Mutations in a minibinder against Bacillus FliW

The target was the Bacillus flagellar assembly protein FliW.

Target sequence: MMKLVTKYHGKIEIEQSEVIHFPKGIPAFEEEQEFILLQLTDEKIYYILQSVKTPDLGFVVTDPFLFFKDYDFQLDESTVKALDLKSPTDVKILTIVSVRDPFSNSTANLQAPIVINANKNRAKQVVLNVENYHTKHRLFNEIPVGSEG

Starting binder sequence: SDEEEEEALYNALIKLMAAFVAFIREVLETGRSARKEVTLPGVSEETVREFARDLERQLRYYLGDLGDITVTVSERDGSWVITMEFVPRRRQ

This is the structural model for those sequences.
């Protein structure tokens, strides 16, 4: 058991086996190599990807396939090799959510998914070169204010 | 403090996002009446009522053609609570 201090979950105990290793860190946070997924609500839709080392550093993440049915990309060979991915069942995809006020303005970063080898707990944030994927895709539809049916 | 207020607001937005998605999924999957509550500790009444109005607009957008949406705000044990309800519309 490891003890962690976190901004939003306080002091917690985790198993060493729950730690997800980012060998190259995350872009702009290359020194942060160990994270854990913490559940935010009982609905299991949003999580915090929490730095083990840095209590104030965490990213709200979600499964993009819950929101974007056509989201699709191929992993390059360097990523497959770096994460030691052997089969499709190894792969878990998460995207970082920018939480906004109101919540209906919240967005997901589809340009740079986090790719996780779920069996080995190794991960990498991959920047995609796909024309239609940007850093801010709305999770919810825009609704004009004052537009009542 | 300002830090505590920001944390409460941030947590409230995440809770609302999660509850909203789960509620929509439940209604679309079952087609039946549904009810869900979200408790927002540390958030002012004014802010909770603003969140409830946004939630109601979003729920009516996604579910309004299927039935009636009610979003209410109440107080329980010192915290504000948003309740969302869906009732299927009777067919003609």
């Amino acid at each position: 058991m490891m003890k962690l201090v976190t901004k939003y979950h306080g002091k917690i105990e985790i198993e060493q086996s729950e730690v997800i290793h980012f060998p190259k860190g995350i872009p702009a946070f290359e020194e942060e190599q160990e994270f854990i997924l913490l559940q935010l609500t009982d609905e299991k839709i949003y999580y915090i990807l929490q730095s083990v080392k840095t209590p104030d550093l965490g990213f709200v993440v979600t499964d993009p396939f819950l929101f974007f049915k056509d989201y699709d990309f191929q992993l390059d060979e360097s990523t497959v090799k770096a994460l030691d991915l052997k089969s499709p069942t190894d792969v878990k995809i998460l995207t970082i959510v920018s939480v906004r006020d109101p919540f209906s303005n919240s967005t997901a970063n589809l340009q740079a998914p986090i790719v996780i080898n779920a069996n080995k707990n190794r991960a990498k944030q991959v920047v995609l070169n796909v024309e239609n994927y940007h850093t801010k895709h709305r999770l919810f539809n825009e609704i004009p204010v004052g537009s009542e049916g | 403090s300002d830090e505590e207020e920001e944390e409460a607001l941030y947590n409230a937005l995440i809770k609302l996002m999660a509850a909203f998605v789960a509620f929509i999924r439940e209604v679309l999957e079952t087609g039946r009446s549904a009810r869900k509550e979200v408790t927002l500790p540390g958030v002012s009444e004014e802010t909770v009522r603003e969140f409830a109005r946004d939630l109601e607009r979003q729920l009516r957008y996604y579910l309004g053609d299927l039935g009636d949406i009610t979003v209410t705000v109440s107080e329980r044990d010192g915290s504000w609570v948003i309740t969302m309800e869906f009732v299927p519309r009777r067919r003609q």

No binder here was made or tested, and all structures and effects on binding are predictions.

Serine in place of Asp54 with tryptophan in place of Gln58, both in the binder's second helix, was predicted to be highly detrimental relative to the starting design. Asp54 had packed against target Pro102 and hydrogen bonded to Ser104, whereas the shorter serine only grazed that region. Trp58 kept the glutamine's bond to target Ser104 and spread across the loop from Phe140 to Ile143. That wider coverage may not have repaid the loss at position 54, or the bulky ring may itself have fitted poorly. The starting design remained the current lead.

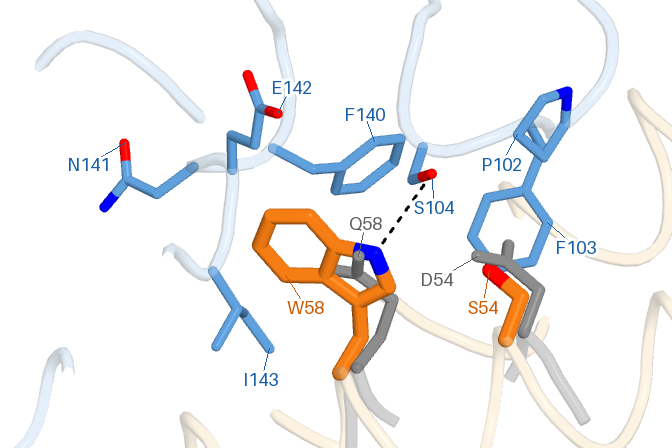
Tryptophan in place of Gln58 and serine in place of Asp54 near target Pro102, Ser104 and Phe140 to Ile143, with old side chains gray, new ones orange and target residues blue. Each close-up shows one of several predicted models, with close polar atoms joined by dashes; the text goes by what most predictions agree on, which may be fewer bonds.

Binding under phenylalanine in place of both Tyr10 and Tyr62 was predicted to improve. In the first helix, Phe10 stayed against target Tyr8 and Val60 but left Val99. In the second, Phe62 gave up the tyrosine's hydrogen bonding to target Asn141 and lay along Phe140 to Ile143. Removing the hydroxyls may have suited these partly nonpolar surfaces, though neither mutation was tried alone. This variant became the current lead.

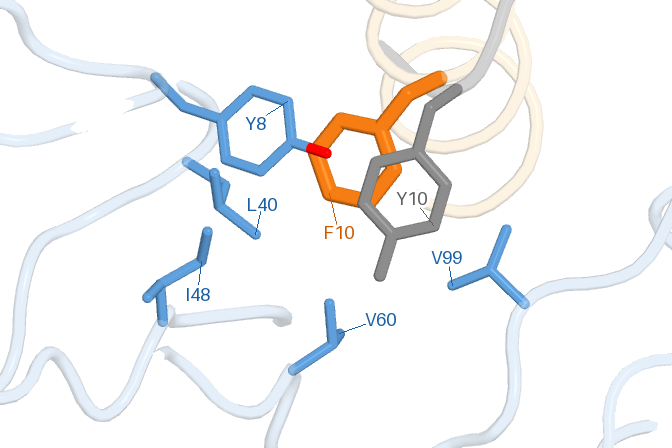
Phenylalanine in place of Tyr10, with target Tyr8, Leu40, Val60 and Val99.

The variant with phenylalanine in place of Ile24 and leucine in place of Phe62 was predicted to associate much less readily than the current lead. Ile24, in the first helix, had rested on target Ile143, but the larger ring found no stable partner. Leu62 only brushed target Asn141. Both positions thus let go of the same loop, a plausible cause of the decline, and the pair was dropped.

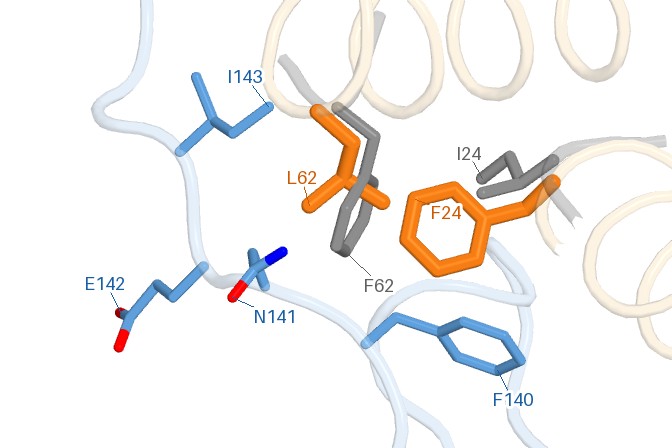
Leucine in place of Phe62 and phenylalanine in place of Ile24, with target Phe140 to Ile143.

Grafting isoleucine in place of Leu9 and phenylalanine in place of Tyr61 onto the current lead left its predicted grip about the same. Either side chain at position 9 only skimmed target Asp101. Tyr61 had by now only a faint contact with target Asn141, and Phe61 had no consistent one. Both positions seemed peripheral, and the lead was retained.

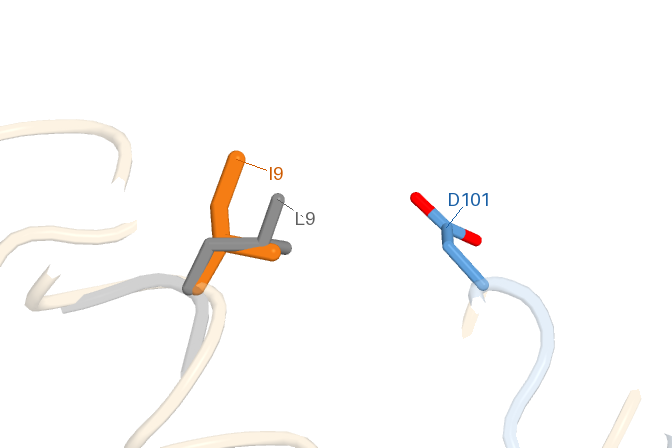
Isoleucine in place of Leu9, with target Asp101.

Aspartate in place of Glu7 and asparagine in place of Ile14 were introduced in the first helix. The predicted outcome was a steep decline, and the variant could not be placed reliably on the target. Glu7 had scarcely reached target Lys7 and Tyr8, while Ile14 had packed against Leu40. A polar amide facing that hydrophobic residue was the likelier problem, by inference only. Neither mutation was kept.

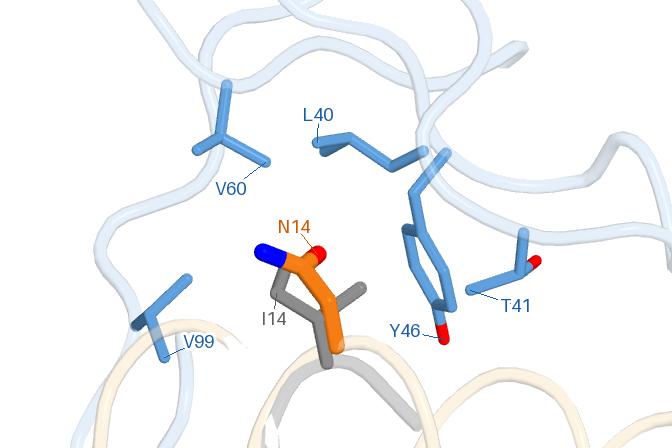
Asparagine in place of Ile14, laid onto the earlier design's pose, with target Leu40, Val60 and Val99.

With arginine in place of Leu28 and lysine in place of Tyr61, recognition of the target was expected to improve. Leu28, late in the first helix, had touched target Val145; the arginine lay against Ile143 instead, and binder Val21 picked up target Pro144. Lys61 made only glancing contact with target Phe140 and Asn141. Neither new charge formed a salt bridge, and some neighboring contacts were lost, so the gain had no clear structural explanation. This variant became the current lead.

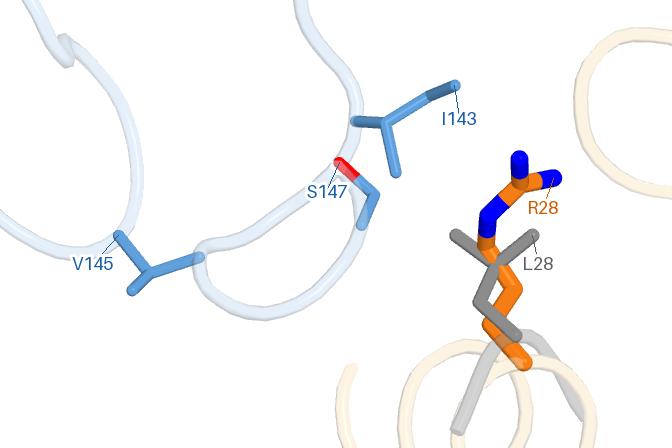
Arginine in place of Leu28, with target Ile143, Val145 and Ser147.

Tyrosine in place of Ala18 with alanine in place of Phe20 was judged likely to be very detrimental to binding, and no trustworthy pose emerged. In the middle of the first helix, Ala18 had sat close against target Thr41, Glu43 and Tyr46, and Phe20 against Phe103 and Phe140. The tyrosine may have crowded a tight site while the alanine stripped away hydrophobic contact. The current lead stood.

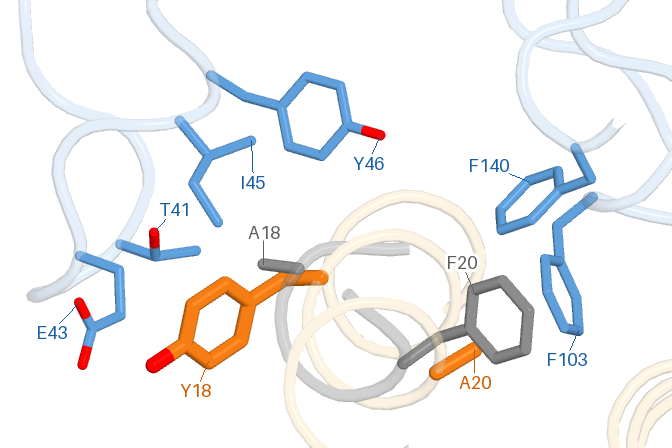
Tyrosine in place of Ala18 and alanine in place of Phe20, with target Thr41, Glu43, Tyr46, Phe103 and Phe140.

Predicted binding under arginine in place of Leu13 and tyrosine in place of Phe62 was severely impaired. Leu13, in the first helix, had packed on target Val99, Arg100, Asp101 and Phe103. The arginine formed a salt bridge with Asp101 but lost Arg100 and Phe103. Tyr62 kept its packing and added hydrogen bonds to the target backbone from Phe140 to Glu142. Such polar contacts must repay the cost of shedding water, and perhaps these did not. The variant was set aside.

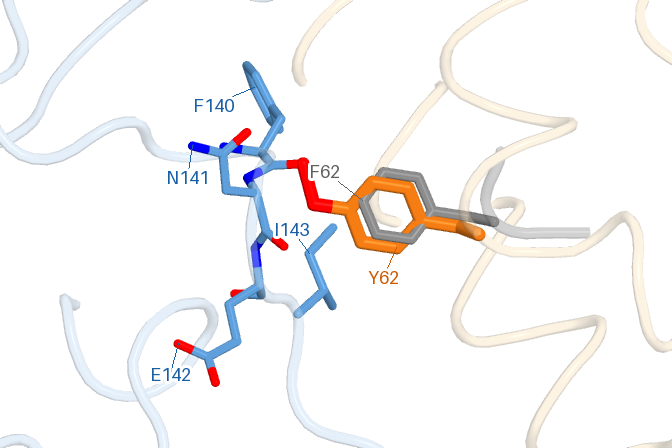
Tyrosine in place of Phe62, with target Phe140 to Ile143.

The variant with arginine in place of Lys36 and leucine in place of Phe62 was predicted to associate about as readily as the current lead, which was kept. On the binder's first strand, Arg36 preserved the salt bridge to target Glu43. Leu62 again largely withdrew from the loop, but this time binder Val21 and Ile24 packed on target Ile143. The ring at 62 was therefore dispensable here, suggesting that the earlier decline with Leu62 owed more to Phe24 or to the combination.

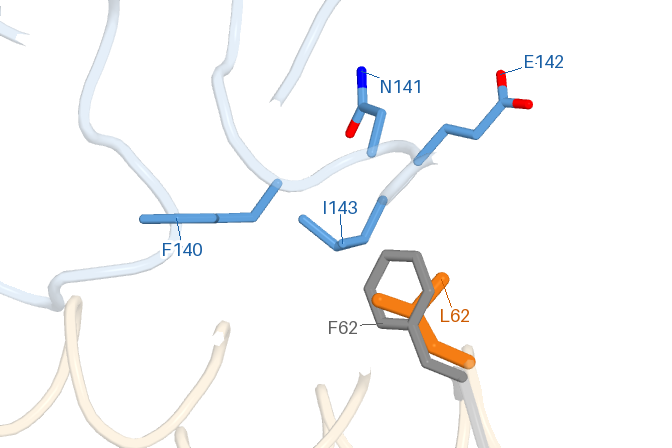
Leucine in place of Phe62, with target Phe140 to Ile143.

Grafting on tyrosine in place of Phe20 and glutamate in place of Arg28 left the modelled grip essentially unchanged. Tyr20 still met target Phe103 and Phe140, and Glu28 lay against Ile143 and Val145. The tolerated charge reversal suggested that position 28 did not need to be positive. The current lead stayed.

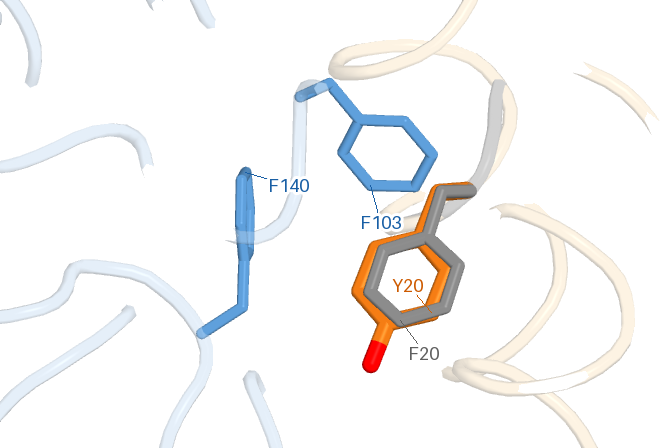
Tyrosine in place of Phe20, with target Phe103 and Phe140.

Methionine in place of Leu13 was combined with valine in place of Phe20. The predicted outcome was no appreciable change. Flexible, nonpolar Met13 reproduced the leucine's contacts, including target Phe103, and Val20 still reached Phe103 and Phe140. Position 20 apparently did not require a ring. Neither mutation was carried forward.

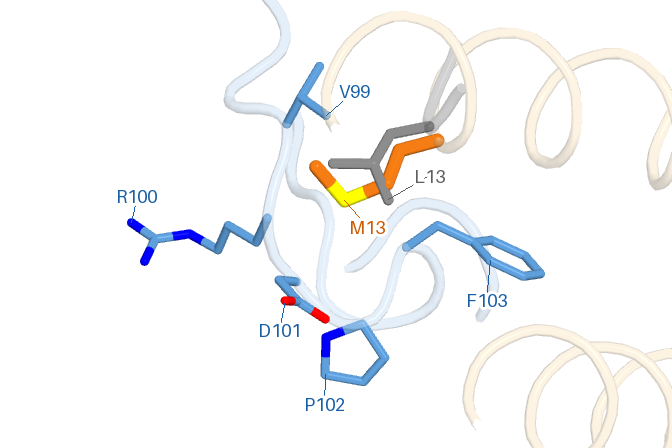
Methionine in place of Leu13, with target Val99 to Phe103.

With lysine in place of Ala18 and valine in place of Phe20, recognition was expected to deteriorate sharply, and the binder's placement became uncertain. Because Val20 had just been tolerated, Lys18 was the probable cause. Target Glu43 offered an opposite charge nearby, but the space beside Thr41 and Tyr46 was presumably too tight for lysine, as it may have been for tyrosine. The current lead was retained.

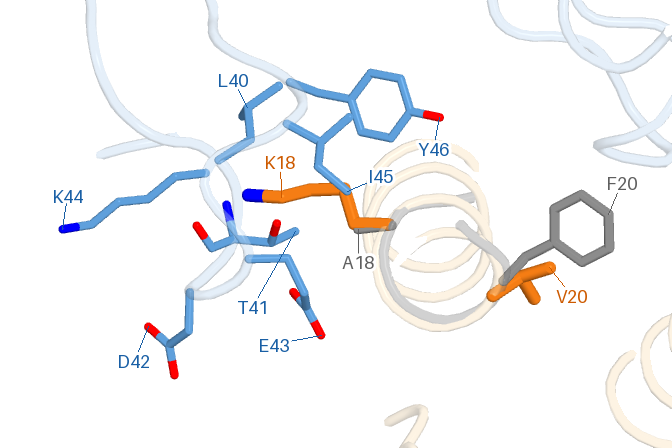
Lysine in place of Ala18 and valine in place of Phe20, laid onto the earlier design's pose, with target Leu40 to Tyr46.

Valine in place of Ile14 with asparagine in place of Phe51 was predicted to be beneficial. Val14 lost target Val60 but stayed on Leu40, which binder Phe10 now also reached. In the second helix, Phe51 had pressed a nonpolar ring against target Asp101. Asn51 instead hydrogen bonded to that aspartate and to the Phe103 backbone, and packed on Pro102. This better polar match plausibly helped, although the mutations were not separated and binder Glu50 came near the like charge of target Asp101. This variant became the current lead.

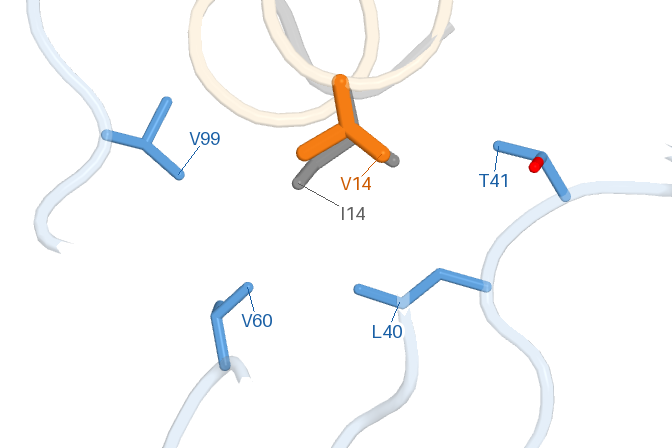
Valine in place of Ile14, with target Leu40, Thr41, Val60 and Val99.

Binding under tyrosine in place of Leu9 and leucine in place of Arg28 was predicted to be impaired. Tyr9 packed on target Asp101 and hydrogen bonded to it, while Leu28 kept the contact with Ile143. However, binder Leu13 lost target Arg100, and binder Met17 lost both target Ser106 and its backbone hydrogen bond to Tyr46. The new contact at the edge may have unsettled the middle of the helix. The pair was dropped.

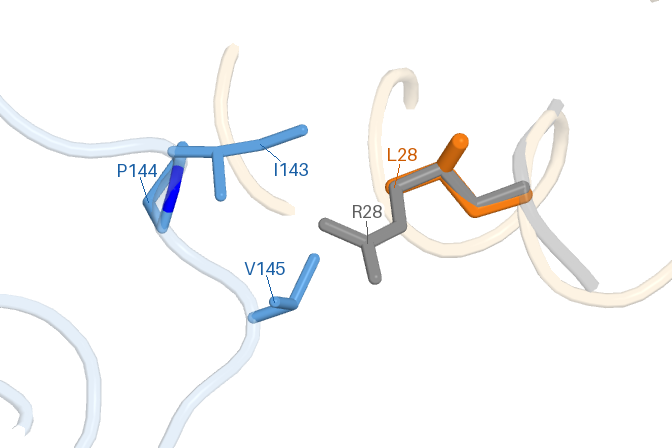
Leucine in place of Arg28, with target Ile143, Pro144 and Val145.

The variant with tryptophan in place of Leu13 and lysine in place of Asn51 was predicted to associate far less readily than the current lead. Trp13 touched target Val99 and Phe103 but lost Arg100 and Asp101, and binder Met17 again lost its bond to target Tyr46, consistent with an oversized ring. Lys51 formed a salt bridge with target Asp101 while giving up Pro102 and the Phe103 backbone. Neither mutation was kept.

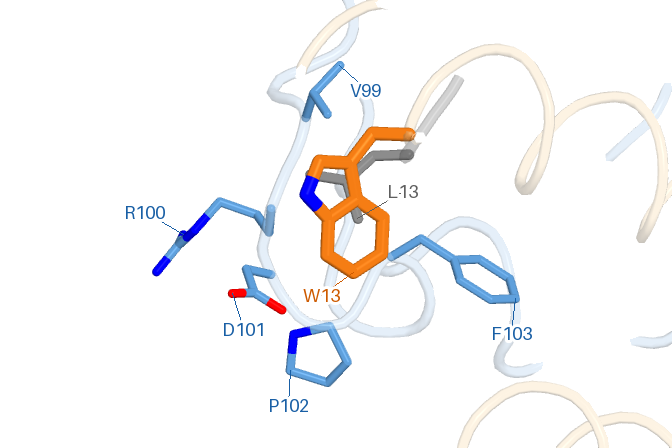
Tryptophan in place of Leu13, with target Val99 to Phe103.

The best design overall carried Phe10, Val14, Arg28, Asn51, Lys61 and Phe62. It had a confidently modelled interface and was predicted to bind far better than the starting design.

Final binder sequence: SDEEEEEALFNALVKLMAAFVAFIREVRETGRSARKEVTLPGVSEETVRENARDLERQLRKFLGDLGDITVTVSERDGSWVITMEFVPRRRQ

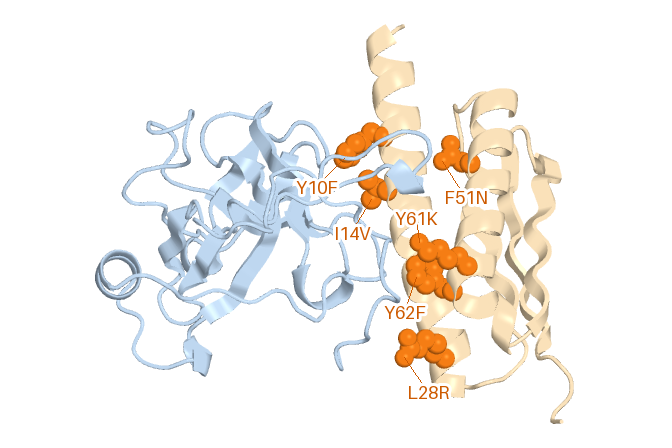
The final complex, with the target pale blue, the binder pale orange and side chains that differ from the start as orange spheres.

The predictions favored a nonpolar face on the binder's first helix: phenylalanine at 10 against target Tyr8 and Val60, leucine or methionine at 13 against Val99 and Phe103, and valine or isoleucine at 14 against Leu40. Binder Met17, never mutated, lay centrally among target Tyr46, Val99, Phe103 and Phe140, and position 18 appeared to need a side chain as small as alanine. Position 20 accepted phenylalanine, tyrosine or valine.

Beside target Asp101 to Ser104, the predictions favored the polar set of Asn51, Asp54 and Gln58 on the binder's second helix. The target loop from Phe140 to Pro144 was covered by binder Val21, Ile24, Arg28 and Phe62, with some latitude at 28 and 62, and either lysine or arginine at 36 paired with target Glu43. Since the mutations came in pairs, these preferences remain inferences. The predictions argued against bulk at 18 or 24, tryptophan or arginine at 13, a polar residue at 14, and trading close packing for a salt bridge to target Asp101.